The target was the DUF4430 domain-containing protein from Runella.

Target sequence: MRTLFVAWTLLLLTGLVEGVSQTPTRFIIFKTDADENDNPAAIVYVQFANKMTQIAKITGNAELVDKKEFAEKGIPKNAIAACGAWWAGAGDYFYLLKTPKGIAIYKGWQDEGQQDKGYHWTKLKEISQ

Starting minibinder sequence: MARARIERFTIDPDGERAELVVAVELGGETRRIRVYFHLTPDELDPVEIAAIKRVAERIVEEQ

All structures and binding changes described here were computed predictions, not laboratory measurements.

The first variant changed binder Ile6 to Val and Tyr36 to Asp. This form was predicted to grip the target about as tightly as the starting design, which remained the current lead. Position 6 made no consistent target contact either way. On the binder's third strand, Asp36 traded tyrosine's packing against target Lys31 for a salt bridge and kept the backbone hydrogen bond with target Ile29. Such main-chain bonds need no particular side chain, which may explain the tolerance.

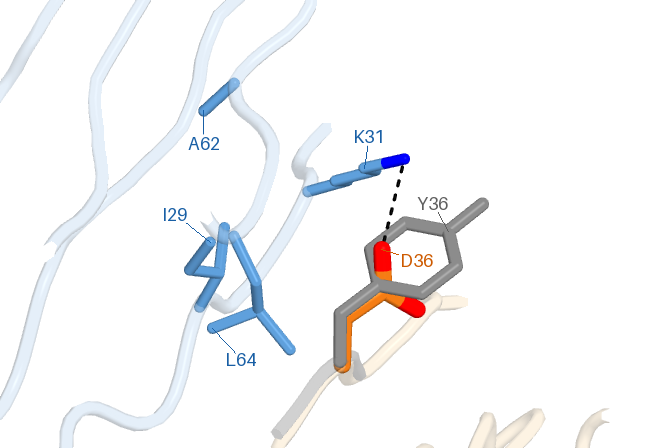
Tyr36 to Asp near target Ile29, Lys31 and Leu64, with the old side chain gray, the new one orange and target residues blue. Throughout, dashed lines are the polar contacts of just the one model drawn; the text goes by what most predictions agree on, which may be fewer bonds.

Next came binder Glu19 to Arg with Phe37 to Tyr. Basically, the pair pushed predicted binding upward, and both substitutions entered the current lead. Position 19, on the second strand, had no stable target contact before or after. Tyr37, on the third, lay against target Arg26 and Ile28 as phenylalanine had, while binder Thr40 gained packing with target Pro24. That loop contact may have helped, but neither substitution could be credited alone.

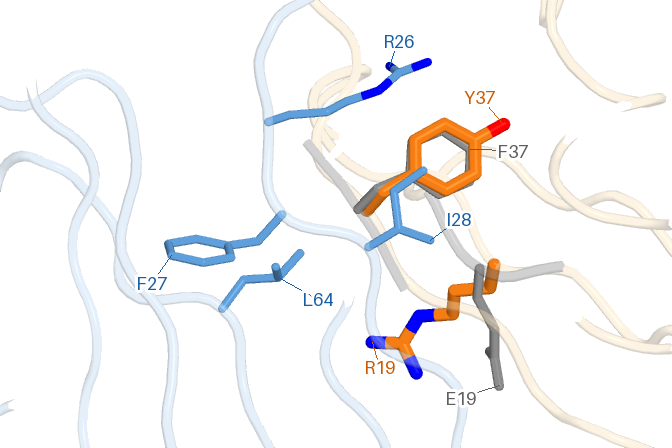
Phe37 to Tyr and Glu19 to Arg, with target Arg26, Phe27, Ile28 and Leu64.

Binder Ile33 to Asp was combined with Glu48 to Asn. Predicted binding deteriorated sharply, and the current lead stood. Ile33, on the third strand, had rested on target Phe30, and Glu48, in the helix, against target Gln47. The variant could not be placed reliably on the target. A charge beside an aromatic ring is a plausible cause, though the helix change may also have contributed.

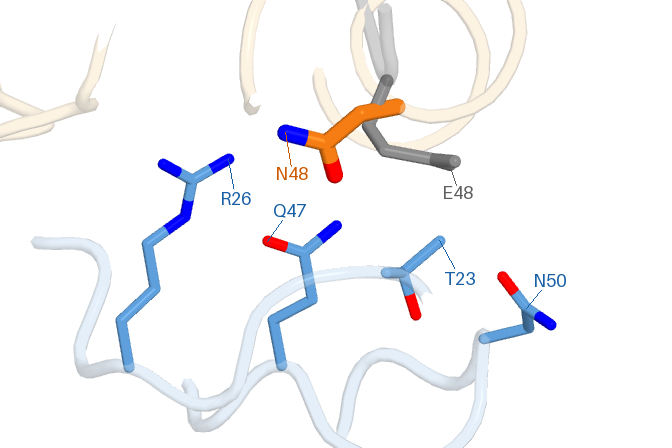
Glu48 to Asn laid onto the earlier design's pose, with target Thr23, Arg26, Gln47 and Asn50.

Another variant took binder Arg17 to Glu and Tyr36 to Val. Per the model, this probably left recognition of the target intact, and the current lead was retained. On the second strand, Glu17 still touched target Leu64 but lost the salt bridge to target Asp66 and approached the like-charged target Glu63. Binder Arg19 gained a bridge to that glutamate, perhaps compensating. Val36 kept its backbone bond while its packing moved from target Lys31 to Leu64.

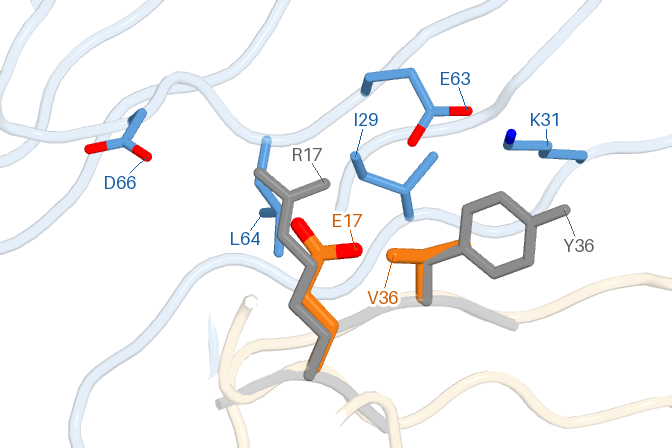
Tyr36 to Val and Arg17 to Glu, with target Ile29, Lys31, Glu63, Leu64 and Asp66.

Thr40 to Gln, in a binder loop, was tried alone. Predicted affinity showed a large improvement over the current lead, and the substitution was carried forward. Both side chains packed against target Pro24. The longer glutamine may have fitted this target loop better, but the contacts did not explain so large a gain.

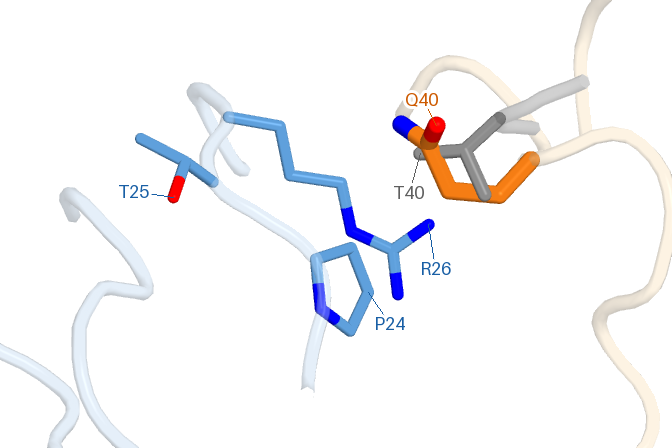
Thr40 to Gln beside target Pro24, Thr25 and Arg26.

In the binder's helix, Glu48 to Ile was paired with Val55 to Phe. This form was predicted to grip the target far less tightly and was discarded. Ile48 lay against target Arg26 and Ile28 but could not reproduce glutamate's salt bridge to Arg26 or hydrogen bond to target Gln47. Phe55 met target Phe30, Tyr45 and Met52, as valine had, while binder Ile52 lost contact with target Ile28. Lost polar bonds, crowding by the larger ring, or both could have been responsible.

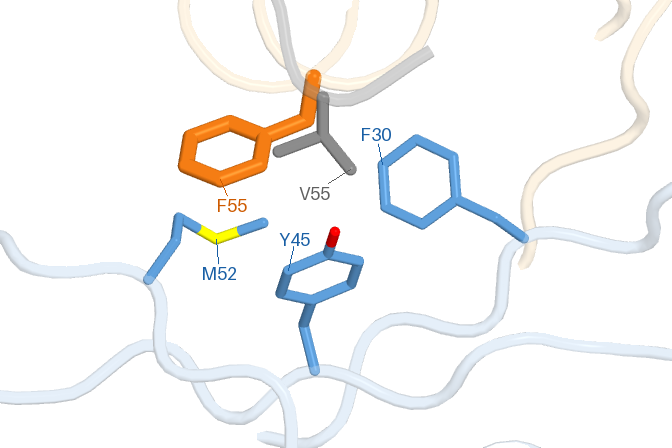
Val55 to Phe among target Phe30, Tyr45 and Met52.

Binder Tyr36 to Asp returned, now with Glu43 to Asn. Together they moved predicted binding essentially nowhere, so neither was kept. Asp36 again held its backbone bond and formed a salt bridge with target Lys31, although near the negative target Glu63. In the loop, Asn43 gave up a salt bridge to target Arg26, suggesting that this particular bridge was dispensable.

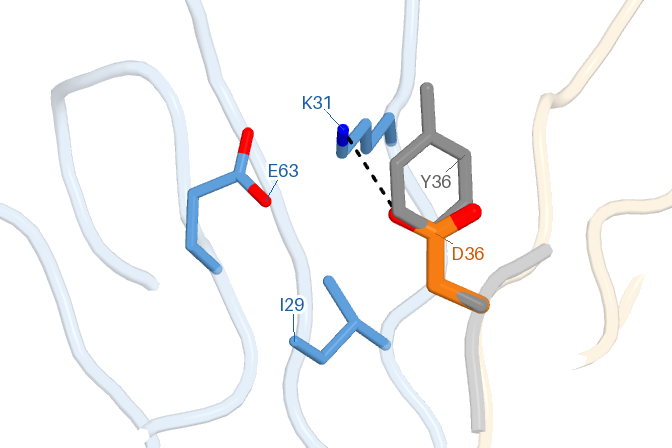
Tyr36 to Asp with target Ile29, Lys31 and Glu63.

The following variant changed binder Arg17 to Gln and Pro41 to Gly. Modelled binding improved, making this the current lead. Gln17 stayed against target Leu64 without arginine's salt bridges to target Glu63 and Asp66. Loop position 41 had no lasting target contact in either form, but its neighbour Gln40 gained a hydrogen bond to the backbone of target Thr25. Replacing rigid proline with glycine may have let the loop settle, though the two effects were not separated.

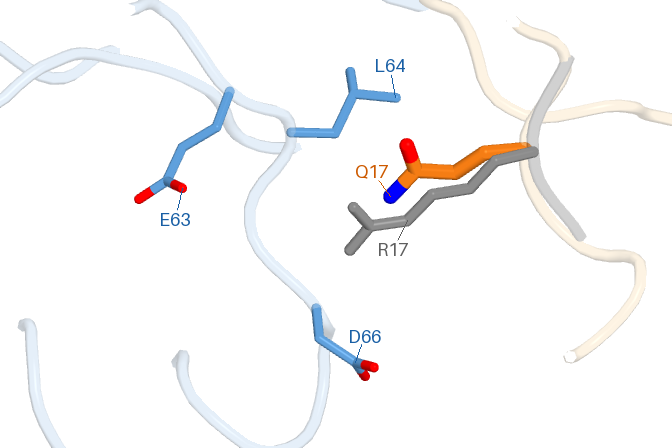
Arg17 to Gln near target Glu63, Leu64 and Asp66.

In the same binder loop, Leu39 to Gln was tested alone. According to the model, it probably impaired recognition of the target, and leucine stayed. Either residue only grazed target Arg26, while binder Glu48 lost its packing against target Pro24. The direct contacts explained little; leucine's hydrophobic side chain may have helped shape the binder's own loop.

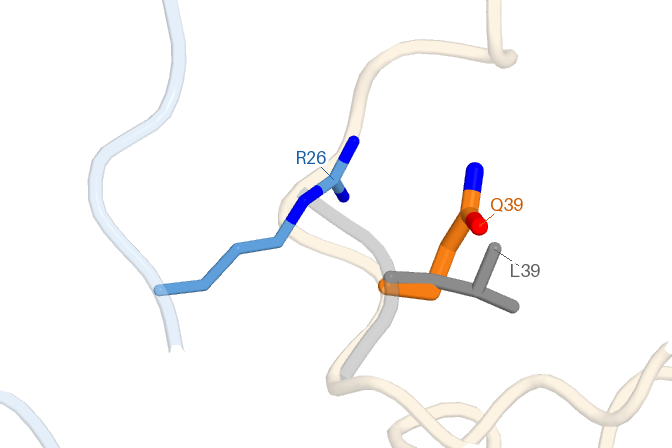
Leu39 to Gln beside target Arg26.

Binder Tyr36 to Phe came with Ile59 to Phe. Computed affinity declined from that of the current lead, which was kept. Phe36 retained its backbone bond and spread across target Ile29, Lys31, Ala62, Glu63 and Leu64. In the helix, Phe59 still touched target Ile43 but exchanged target Phe30 for Thr32. A poorer hydrophobic fit there may have outweighed the broader packing at position 36.

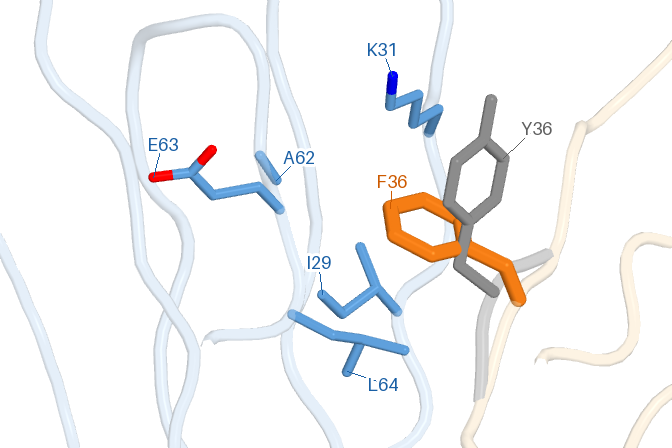
Tyr36 to Phe with target Ile29, Lys31, Ala62, Glu63 and Leu64.

Binder Leu39 to Asp was then joined by Ile52 to Leu. The resulting form was expected to hold the target less tightly and was set aside. Asp39 only brushed target Arg26, and Leu52 preserved the helix contact with target Phe30. Binder Gln40 lost its packing on target Pro24, while binder Ile59 and Gln63 reached target Thr32 and Asp33, respectively. A polar residue at position 39 again accompanied a decline, though Leu52 could have shared the blame.

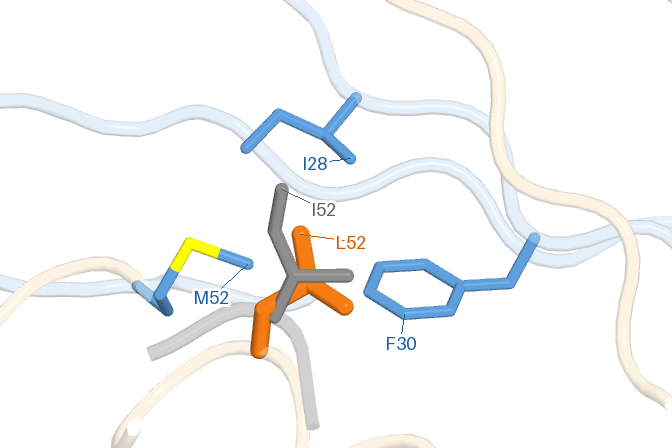
Ile52 to Leu with target Ile28, Phe30 and Met52.

On the binder's third strand, Val35 to Gln accompanied Tyr36 to Phe. Basically, these pushed predicted binding steeply downward, and both were dropped. No dependable bound arrangement emerged, so new contacts could not be assessed. Val35 had packed against target Phe30, and Tyr36 had paired with target Ile29. Since position 36 had tolerated other changes, polar glutamine at a hydrophobic contact was the likelier cause.

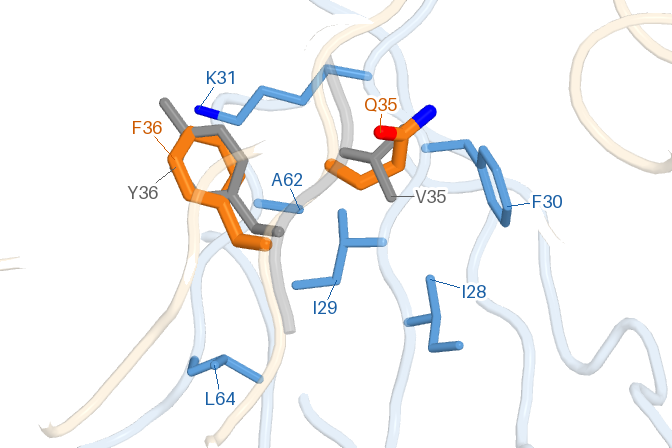
Tyr36 to Phe and Val35 to Gln, with target Ile28, Ile29, Phe30 and Lys31.

Asp42 to Asn altered a single binder loop residue. Predicted binding remained comparable, leaving the current lead in place. A salt bridge with target Arg26 became a hydrogen bond to the same residue, suggesting that a neutral polar partner sufficed here.

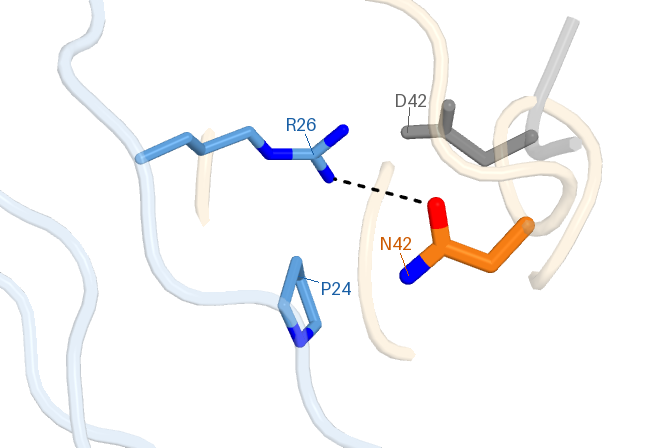
Asp42 to Asn near target Pro24 and Arg26.

The next variant combined binder Tyr36 to Leu with His38 to Gly. Per the model, recognition was probably preserved, and the current lead did not change. Leu36 kept the backbone bond to target Ile29 and packed against target Ile29, Glu63 and Leu64. Gly38 lost histidine's contact with that leucine but retained the backbone hydrogen bond to target Arg26. Both strand positions appeared to contribute mainly through their main chains.

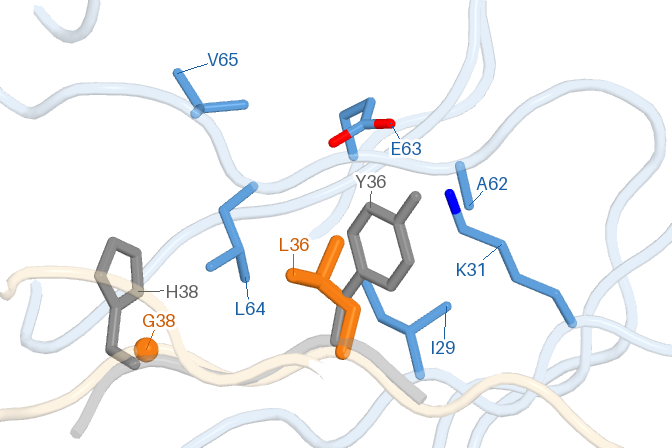
Tyr36 to Leu and His38 to Gly, with target Ile29, Lys31, Glu63 and Leu64.

Binder His38 to Asp was examined by itself. Computed affinity showed no real departure from the current lead, so histidine remained. The backbone bond to target Arg26 again survived while packing on target Leu64 disappeared. Binder Gln40 lost its contacts with target Pro24 and Thr25, possibly offset by new ones, including a backbone hydrogen bond from binder Leu39 to target Arg26.

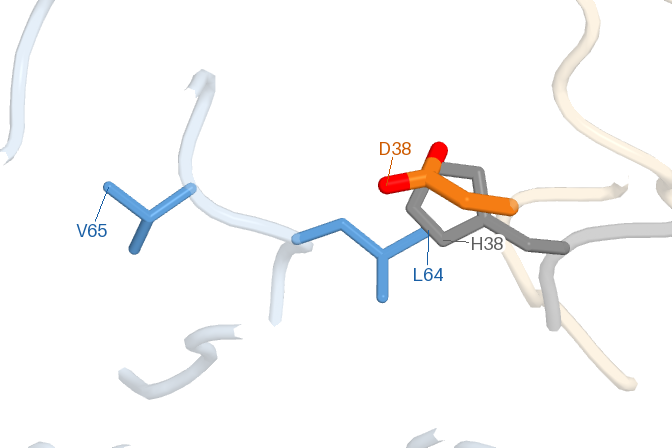
His38 to Asp beside target Leu64 and Val65.

Binder Tyr37 to Val was paired with Ile59 to Met. This form was predicted to grip the target less tightly and was not adopted. Val37 still met target Arg26 and Ile28, though with a smaller side chain. Met59 kept target Phe30 but exchanged target Ile43 for Thr32, and binder Gln40 and Glu48 both came away from target Pro24. Either the missing ring or the altered helix packing might have accounted for the decline.

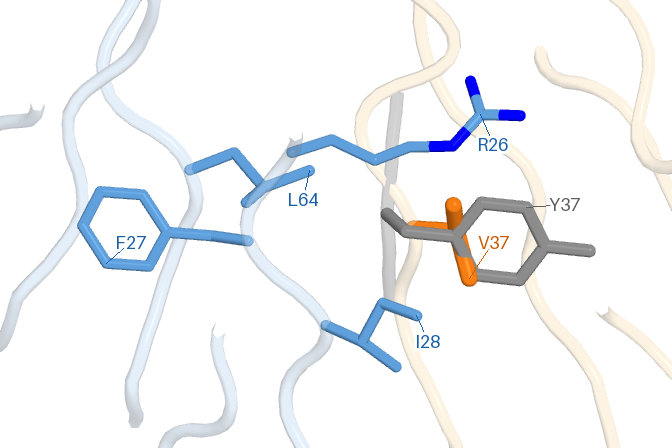
Tyr37 to Val with target Arg26, Phe27, Ile28 and Leu64.

Gln40 to Trp revisited the binder loop. It pushed predicted binding neither up nor down appreciably, and glutamine was retained. Trp40 lost the hydrogen bond to target Thr25 but lay along target Gln22, Thr23 and Pro24. Wider packing may have made up for the polar bond.

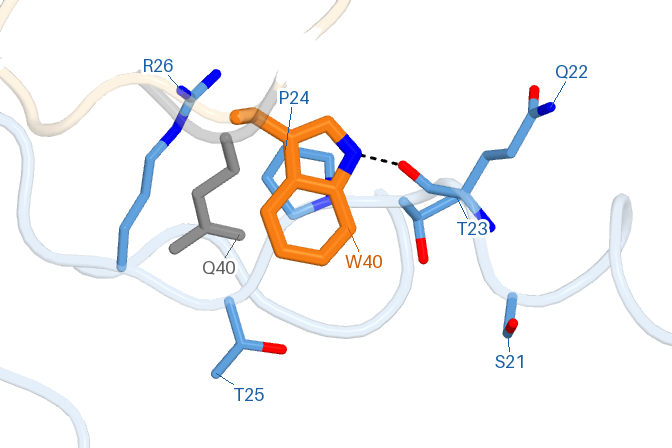
Gln40 to Trp along target Gln22, Thr23, Pro24 and Thr25.

The best design overall carried Arg17 to Gln, Glu19 to Arg, Phe37 to Tyr, Thr40 to Gln and Pro41 to Gly. It was predicted to bind far better than the starting design, with a confidently modelled interface.

Final binder sequence: MARARIERFTIDPDGEQARLVVAVELGGETRRIRVYYHLQGDELDPVEIAAIKRVAERIVEEQ

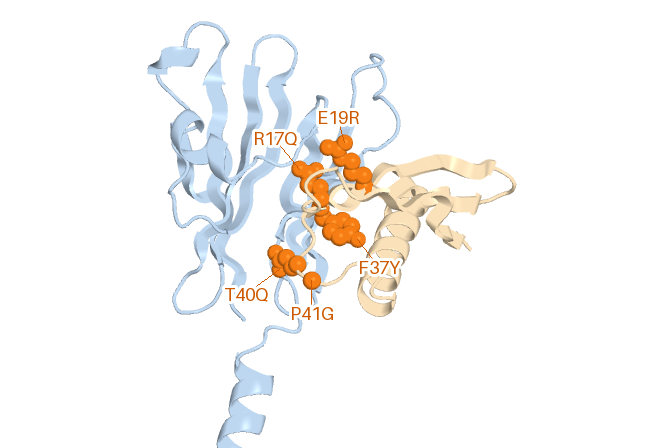
The whole final complex, with the target pale blue, the binder pale orange and side chains that differ from the start as orange spheres.

For this target, the predictions favored a binder strand whose positions 34 and 36 paired with the backbone of target Lys31 and Ile29. Beside it, binder Ile33, Val35, Ile52, Val55 and Ile59 formed an aliphatic cluster around target Phe30. Polar residues at binder positions 33 or 35, phenylalanine at 55, and phenylalanine or methionine at 59 looked best avoided, although each was tested only alongside another substitution.

Around target Pro24 and Arg26, the predictions favored a binder with an aromatic residue at 37, leucine over polar residues at 39, and glutamine or tryptophan over threonine at 40. Paired substitutions also pointed to glycine at 41 and glutamate at 48. Binder positions 36 and 38 accepted varied side chains while their backbone bonds held, and salt bridges from 17, 42 and 43 each appeared optional.